# Nanobody design against a ribonuclease P protein

The target is the protein component of ribonuclease P from Seleniivibrio, or possibly one domain of it. The site considered here is mostly helical, with adjoining loops and the edge of a strand.

Target sequence: MSESFPKQDRIRTKRDFERVFRQGKKKQGRLVCLHYLYNKEDRTRVGITVSKKVDKRAVVRNLVKRRIREIFRRNRQSFPDCLDIVFRALPACAAAEYGELRDEIISLAADIGYKTTDTFPDKIV

Starting nanobody (VHH): QVQLQESGGGLVQAGGSLRLSCAASGSISSLARVGWYRQAPGKQREFVAISSETNIDYAGSVKGRFTISRDNAKNTVYLQMNSLEPEDTAVYYCNVFYRIDNYWGQGTQVTVSA

The predicted pose of the binder on its target:
Amino acid sequence: MSESFPKQDRIRTKRDFERVFRQGKKKQGRLVCLHYLYNKEDRTRVGITVSKKVDKRAVVRNLVKRRIREIFRRNRQSFPDCLDIVFRALPACAAAEYGELRDEIISLAADIGYKTTDTFPDKIV
Amino acid sequence: QVQLQESGGGLVQAGGSLRLSCAASGSISSLARVGWYRQAPGKQREFVAISSETNIDYAGSVKGRFTISRDNAKNTVYLQMNSLEPEDTAVYYCNVFYRIDNYWGQGTQVTVSA
Repeated sequence: MSESFPKQDRIRTKRDFERVFRQGKKKQGRLVCLHYLYNKEDRTRVGITVSKKVDKRAVVRNLVKRRIREIFRRNRQSFPDCLDIVFRALPACAAAEYGELRDEIISLAADIGYKTTDTFPDKIV
Repeated sequence: QVQLQESGGGLVQAGGSLRLSCAASGSISSLARVGWYRQAPGKQREFVAISSETNIDYAGSVKGRFTISRDNAKNTVYLQMNSLEPEDTAVYYCNVFYRIDNYWGQGTQVTVSA
């Protein structure tokens, strides 16, 4: 299975970003906030935002984007299908170690679509 | 309907070992991601270990000490925990995840005394 991150799996338009921010749910971590919204596709799409509040230098912001993209690409099976997900980097993200960011992102992914044992929705296939 | 039940928790002294089991009431797809997460009082639930079709991965704090495994014939997921530390004290939850379906067990308490 490929760890590729093709363009069709990316949220690219301002409208789609705004829809996820406005209509989606969120899971807040220390380093990133995950905004997510169900889509009608058979795959999850990902957008990444890193504002100047994280770092004023574009090279640092681009490094943070590349790190988040790599973490998603390598851990795609940790995320639910059929979601539009926007990773919003928080100010602490610029100074974080890669493993720290990876572990937080994987932890947050598990809370997306979380259901208790008392409300199992479907059988395991 | 599928249910997950953890077992094997308990009280153990630092440096000790425990093996957690997670029994599923039905078949677990070989494509499902299985995992263990934990939650200490007052903290957010955190990733411990996951096993998928392509990857086995561990949180940095447990790497080298914990081992996840699965026995598909028994529909059971395991977590071998060695060299336990007081910081490992938490409720441990089994997780099975497939596509949009996310199943959790009720949890088993692990307490590591100094």

All structures and outcomes here come from computation, not experiment. Residues are numbered sequentially along each chain, without an antibody numbering scheme. Each candidate makes one change to the incumbent, the best design so far. The first incumbent is the starting nanobody, which has no reliable modelled pose.

## p.Asp57Phe

Binder Asp57 lies in CDR2, with no contacts that can yet be assigned. How does p.Asp57Phe compare with the incumbent?

Prediction: It probably underperforms. Trading a small acid for an aromatic ring leaves the pose uncertain, so contacts cannot explain the decline. Asp57 stays.

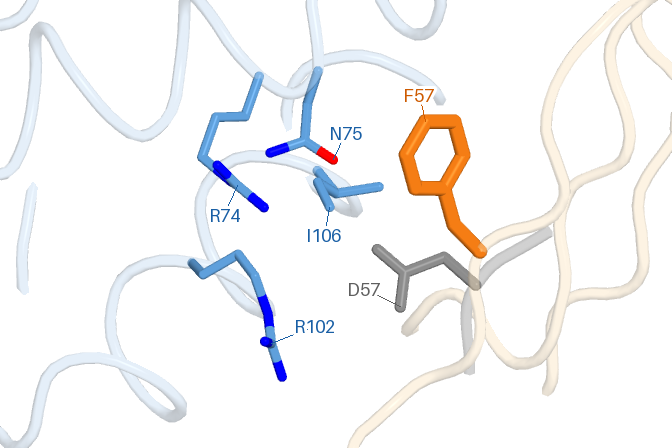
p.Asp57Phe with target Arg74, Asn75, Arg102 and Ile106, showing the old side chain in gray, the new one in orange and target residues in blue. The close-ups each come from a single predicted structure, whose polar contacts are dashed; the discussion ignores those that don't recur across predictions.

## p.Arg33Ser

Binder Arg33, in CDR1, also has no assignable partners. If the binder carried p.Arg33Ser, would binding get stronger?

Prediction: No, it is expected to weaken. Serine gives up both length and charge, but without a dependable pose the cause is unclear. Arg33 stays.

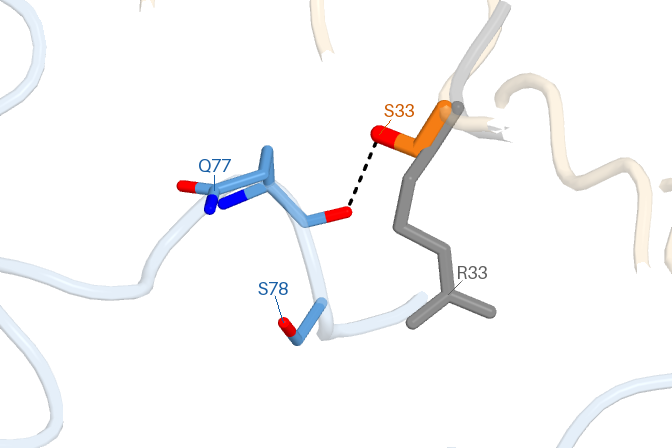
p.Arg33Ser with target Gln77 and Ser78.

## p.Asp57Gln

The contacts of binder Asp57 in CDR2 are still undefined. Does p.Asp57Gln compromise binding?

Prediction: It doesn't; modelled binding strengthens. A credible pose emerges, with Gln57 hydrogen-bonding to target Asn75. Its long, neutral amide can donate as well as accept hydrogen bonds, which may suit this polar patch better than aspartate or phenylalanine. This candidate becomes the incumbent.

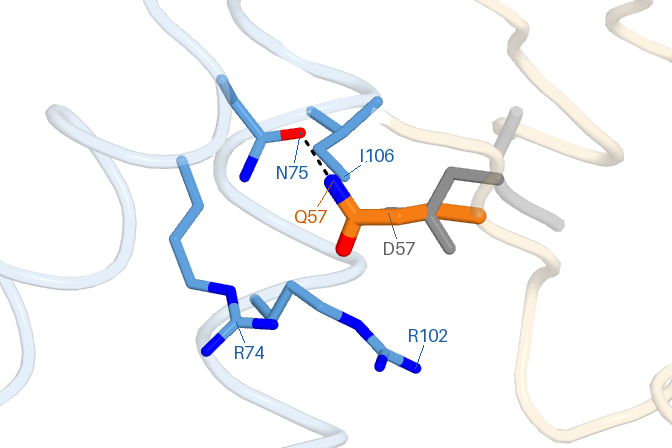
p.Asp57Gln with target Arg74, Asn75, Arg102 and Ile106.

## p.Arg99Gly

Binder Arg99, in CDR3, forms a salt bridge with target Asp81, and their backbones share a hydrogen bond. Does p.Arg99Gly improve recognition of the target?

Prediction: No, recognition worsens greatly, and the binder no longer docks convincingly. Glycine removes the positive charge and makes the loop more flexible, probably undoing an anchor. Arg99 stays.

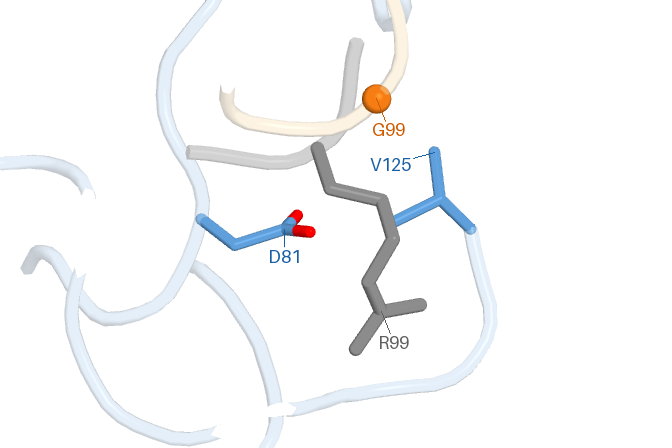
p.Arg99Gly with target Asp81 and Val125.

## p.Arg33Gln

In the incumbent, CDR1 Arg33 rests against target Gln77 and Ser78 and hydrogen-bonds to Ser78. How does p.Arg33Gln affect this binder?

Prediction: It probably outperforms the incumbent. Gln33 keeps the same contacts, while new hydrogen bonds join the binder's Leu31 backbone to target Gln77, binder Asn55 to target Asn75, and binder Gln57 to target Arg102. Glutamine may let neighbouring residues settle by being smaller than arginine, while retaining reach that serine lacks. The change is carried forward.

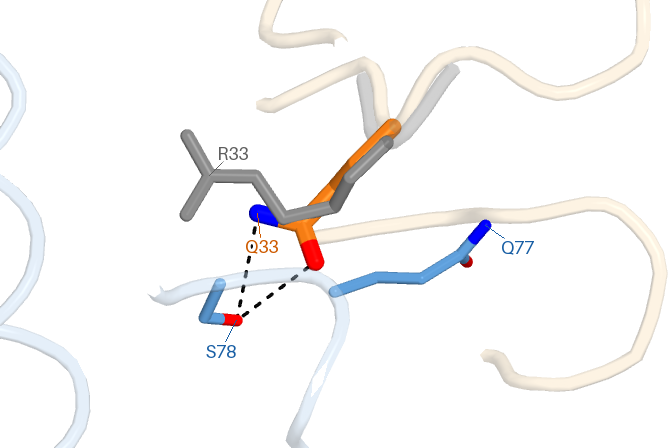
p.Arg33Gln with target Gln77 and Ser78.

## p.Asn102Trp

Binder Asn102, in CDR3, sits against target Gly113 and Tyr114. Would p.Asn102Trp make binding stronger?

Prediction: No, computed binding is much weaker, and the pose becomes unreliable. A small polar residue lying close to the target may simply leave no room for tryptophan's large ring system. Asn102 stays.

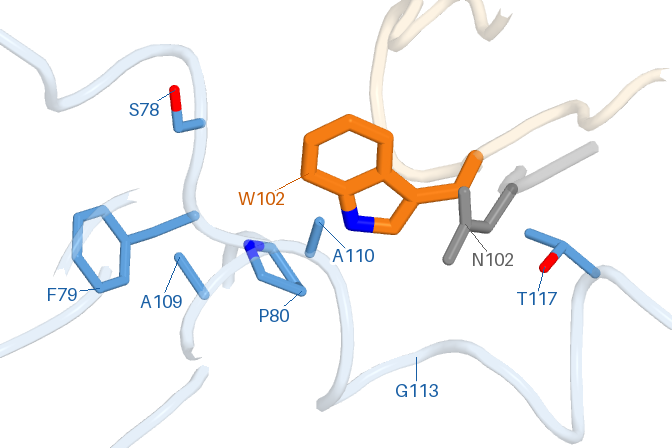
p.Asn102Trp with target Ser78, Phe79, Pro80, Ala109, Ala110 and Gly113.

## p.Ser52Gly

Binder Ser52, in CDR2, hydrogen-bonds to target Gln77. Is binding compromised by p.Ser52Gly?

Prediction: Yes, modelled binding suffers severely, and no trustworthy pose remains. Losing the hydroxyl probably removes an important link to Gln77, though a looser CDR2 backbone could also contribute. Ser52 stays.

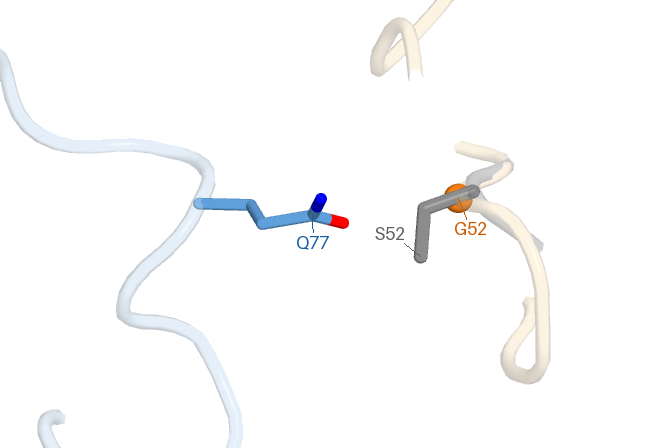
p.Ser52Gly laid onto the earlier design's pose, with target Gln77.

## p.Tyr58Ser

Binder Tyr58, in CDR2, hydrogen-bonds through its backbone to target Arg102. Does p.Tyr58Ser confer better recognition?

Prediction: Yes, recognition improves. Yet Ser58 only grazes target Arg102 and Asp103, and the binder's Leu31 backbone loses its hydrogen bond to target Gln77. The contacts do not account for the gain, although they suggest that the tyrosine ring is dispensable. This candidate becomes the incumbent.

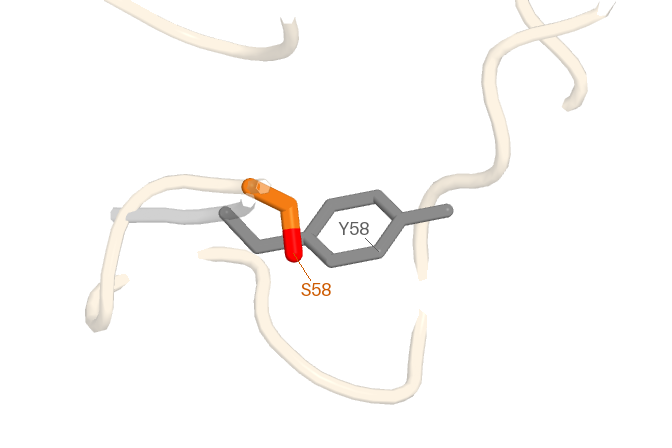
p.Tyr58Ser, with no target residue near enough to be drawn.

## p.Gln57Asn

Binder Gln57, in CDR2, hydrogen-bonds to target Asn75 and Arg102. How does p.Gln57Asn fare against the incumbent?

Prediction: It probably underperforms. Asn57 still hydrogen-bonds to Arg102 and lies against it, but loses Asn75. The amide is the same on a side chain one carbon shorter, so reach appears to matter. Gln57 stays.

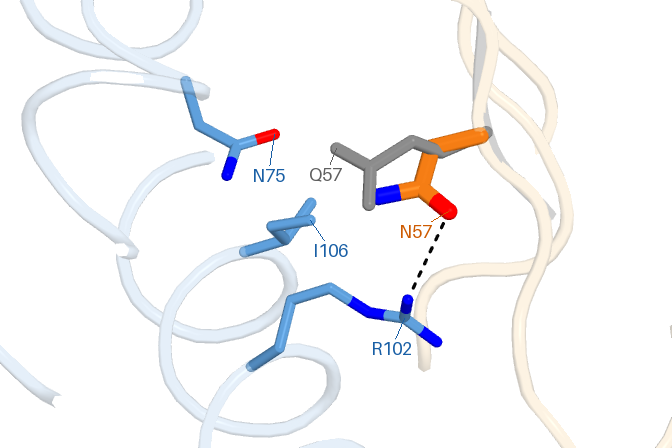
p.Gln57Asn with target Asn75, Arg102 and Ile106.

## p.Asn55Arg

Binder Asn55, in CDR2, hydrogen-bonds to target Asn75 and the backbone of target Arg74. If the binder carried p.Asn55Arg, would it bind more strongly?

Prediction: No, binding is expected to weaken. Arg55 presses against Arg74, bringing positive charges together, and the asparagine's hydrogen bonds disappear. Binder Gln57 also loses its bond to target Arg102. Repulsion and lost polar pairing are the likely costs. Asn55 stays.

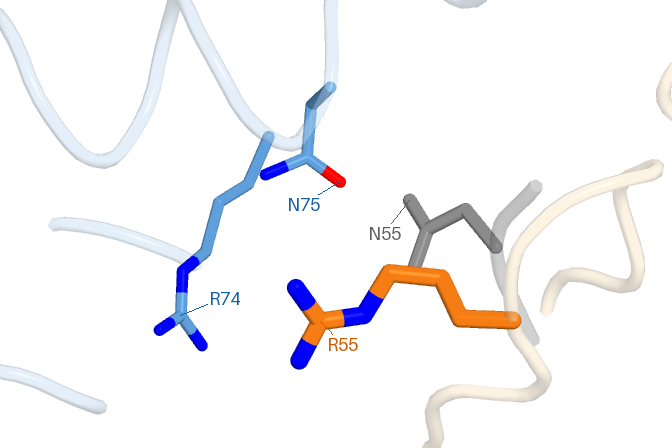
p.Asn55Arg with target Arg74 and Asn75.

## p.Val96Ala

Binder Val96, at the base of CDR3, makes no persistent contact with the target. Does p.Val96Ala compromise binding?

Prediction: No, computed binding is essentially intact. Ala96 has no steady partner either, which probably explains why trimming the side chain matters so little. With nothing gained, the incumbent keeps Val96.

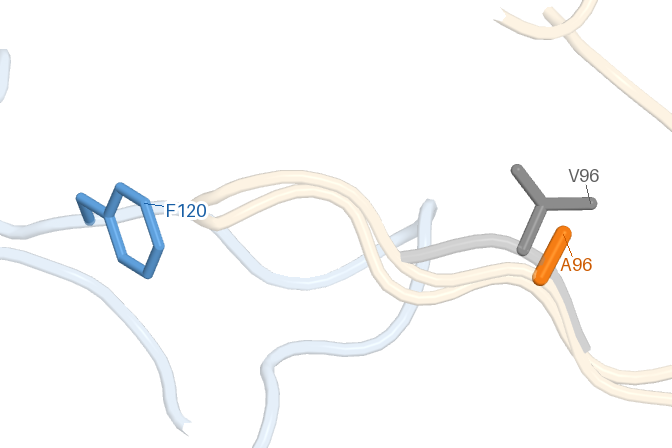
p.Val96Ala with target Phe120.

## p.Phe97Tyr

Binder Phe97, in CDR3, lies across target Gln77, Ser78, Phe79 and Pro80. Does p.Phe97Tyr improve recognition?

Prediction: No, recognition worsens. Tyr97 contacts target Pro80 and Ala110 and hydrogen-bonds to the backbones of Ala109 and Ala110, but leaves Gln77, Ser78 and Phe79. Satisfying the hydroxyl may pull the rigid ring into a poorer fit than the new bonds can repay. Phe97 stays.

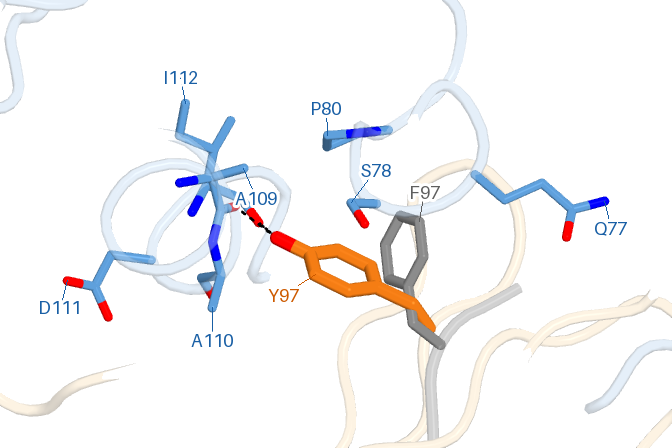
p.Phe97Tyr with target Gln77, Ser78, Pro80, Ala109 and Ala110.

## p.Arg99Trp

CDR3 Arg99 now forms salt bridges with target Asp42 and Asp81. It also lies against Asp81 and pairs with it backbone to backbone. How does p.Arg99Trp affect this binder?

Prediction: It probably falls far short of the incumbent. Trp99 keeps the backbone bond and rests on target Asp81 and Cys82, but cannot form salt bridges. Together with the glycine result, this suggests that positive charge matters here and that bulk cannot replace it. Arg99 stays.

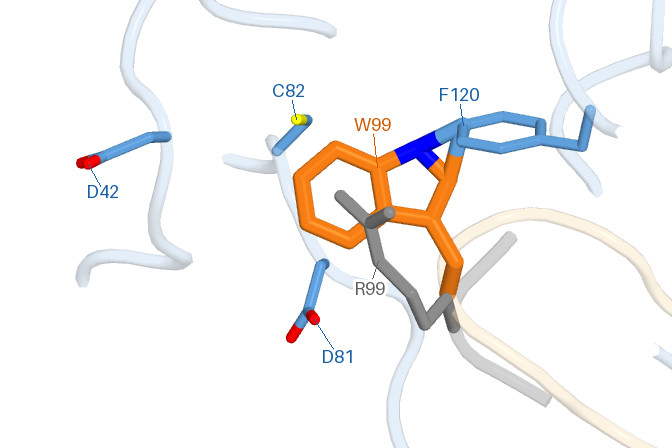
p.Arg99Trp with target Asp42, Asp81 and Cys82.

## p.Phe97Lys

CDR3 Phe97 still covers the target stretch from Gln77 to Pro80. Would p.Phe97Lys make binding stronger?

Prediction: Yes, modelled binding gets stronger. Lys97 lies against target Ser78 and Ala110 and hydrogen-bonds to the Ala110 backbone. The pose shifts: the binder's Leu31 backbone regains its bond to target Gln77, and binder Gln33 gains packing against that residue. Meanwhile, binder Ile50 loses its packing on target Ile106, as does binder Arg99 on target Asp81.

Tyrosine also reaches the Ala110 backbone, so that bond alone is an unlikely explanation. Lysine's flexibility may allow a better overall fit, and its positive charge may suit the carbonyls near the end of this helix. The change is carried forward.

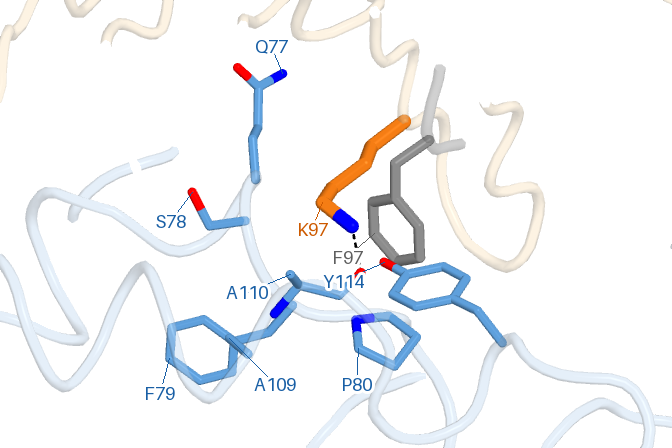
p.Phe97Lys with target Gln77, Ser78, Phe79, Pro80 and Ala110.

## p.Ala59Arg

Binder Ala59, in CDR2, only brushes target Asp103. Does p.Ala59Arg harm binding?

Prediction: No, binding is expected to stay about the same. Arg59 lies against Asp103, with no salt bridge evident. Binder Ile50 regains target Ile106, and binder Asn102 hydrogen-bonds to the backbone of target Ile112. These additions bring no clear benefit, for reasons the contacts do not reveal. Ala59 stays.

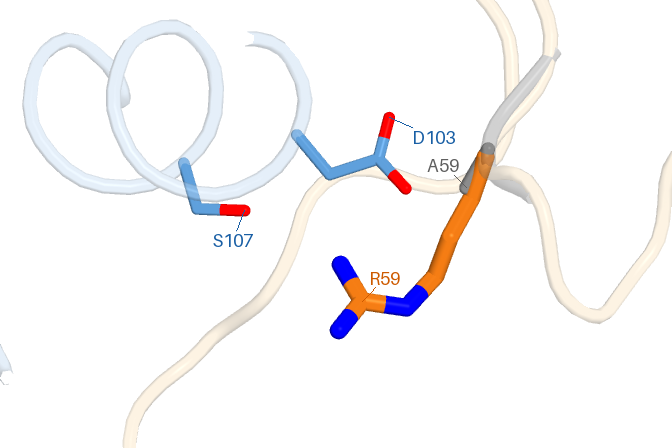
p.Ala59Arg with target Asp103 and Ser107.

## p.Ile100Trp

Binder Ile100, in CDR3, makes only glancing contact with target Pro80, Asp81 and Tyr114. Does p.Ile100Trp confer better recognition?

Prediction: No, recognition is largely unaffected. Trp100 settles against Asp81 and Tyr114, and binder Arg99 regains its packing on Asp81. This position may lie at the rim, where a large ring fits but adds little. Ile100 stays.

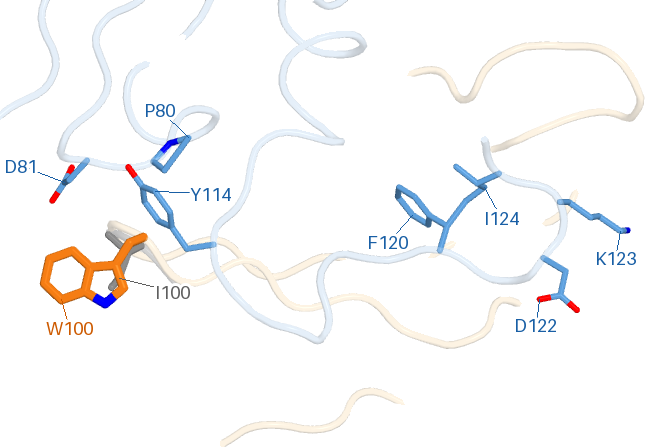
p.Ile100Trp with target Pro80, Asp81 and Tyr114.

## The resulting design

The best design is the p.Phe97Lys candidate, which also carries p.Asp57Gln, p.Arg33Gln and p.Tyr58Ser. It is predicted to bind far better than the starting nanobody, with a well-defined modelled interface.

Final sequence: QVQLQESGGGLVQAGGSLRLSCAASGSISSLAQVGWYRQAPGKQREFVAISSETNIQSAGSVKGRFTISRDNAKNTVYLQMNSLEPEDTAVYYCNVKYRIDNYWGQGTQVTVSA

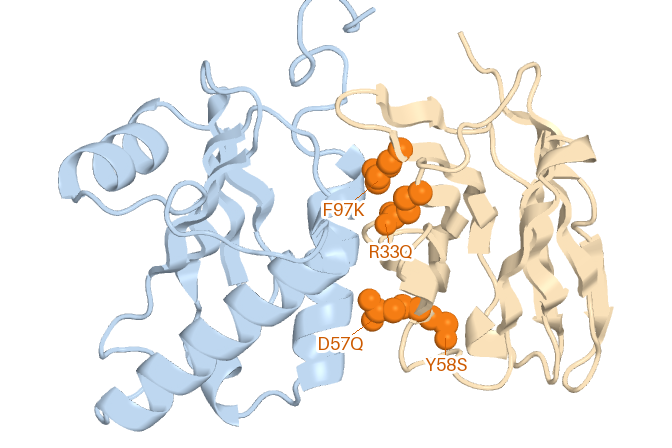
The whole final complex, with the target in pale blue, the binder in pale orange and side chains that differ from the start as orange spheres.

## What this target wants from a binder

The predictions favor neutral polar side chains of suitable length facing target Arg74, Asn75, Gln77, Ser78 and Arg102. On the binder, that means Gln33 for Ser78, Ser52 for Gln77, Asn55 for Asn75 and the Arg74 backbone, and Gln57 to span Asn75 and Arg102. The backbones of binder Leu31 and Ser58 also bond to target Gln77 and Arg102, respectively, in the final model.

In CDR3, they favor positive Arg99 opposite target Asp81, flexible Lys97 reaching target Ala110, and compact Asn102 beside target Ala110 and Tyr114.

The binder's framework completes the modelled interface, though no candidate tests it. Tyr37, Phe47 and Trp104 lay aromatic rings along the target helix from Asp103 to Asp111. Arg45 pairs with target Asp111, and the Gly60 backbone bonds to target Asp103.

The predictions argue against positive charge facing target Arg74, shortening binder Gln57, stripping Ser52 or Arg99 to glycine, and placing tryptophan at binder position 99 or 102. Extra contact alone, as at binder positions 59 and 100, brings no clear predicted gain. What they favor is a match of reach, charge and hydrogen bonding to each target partner.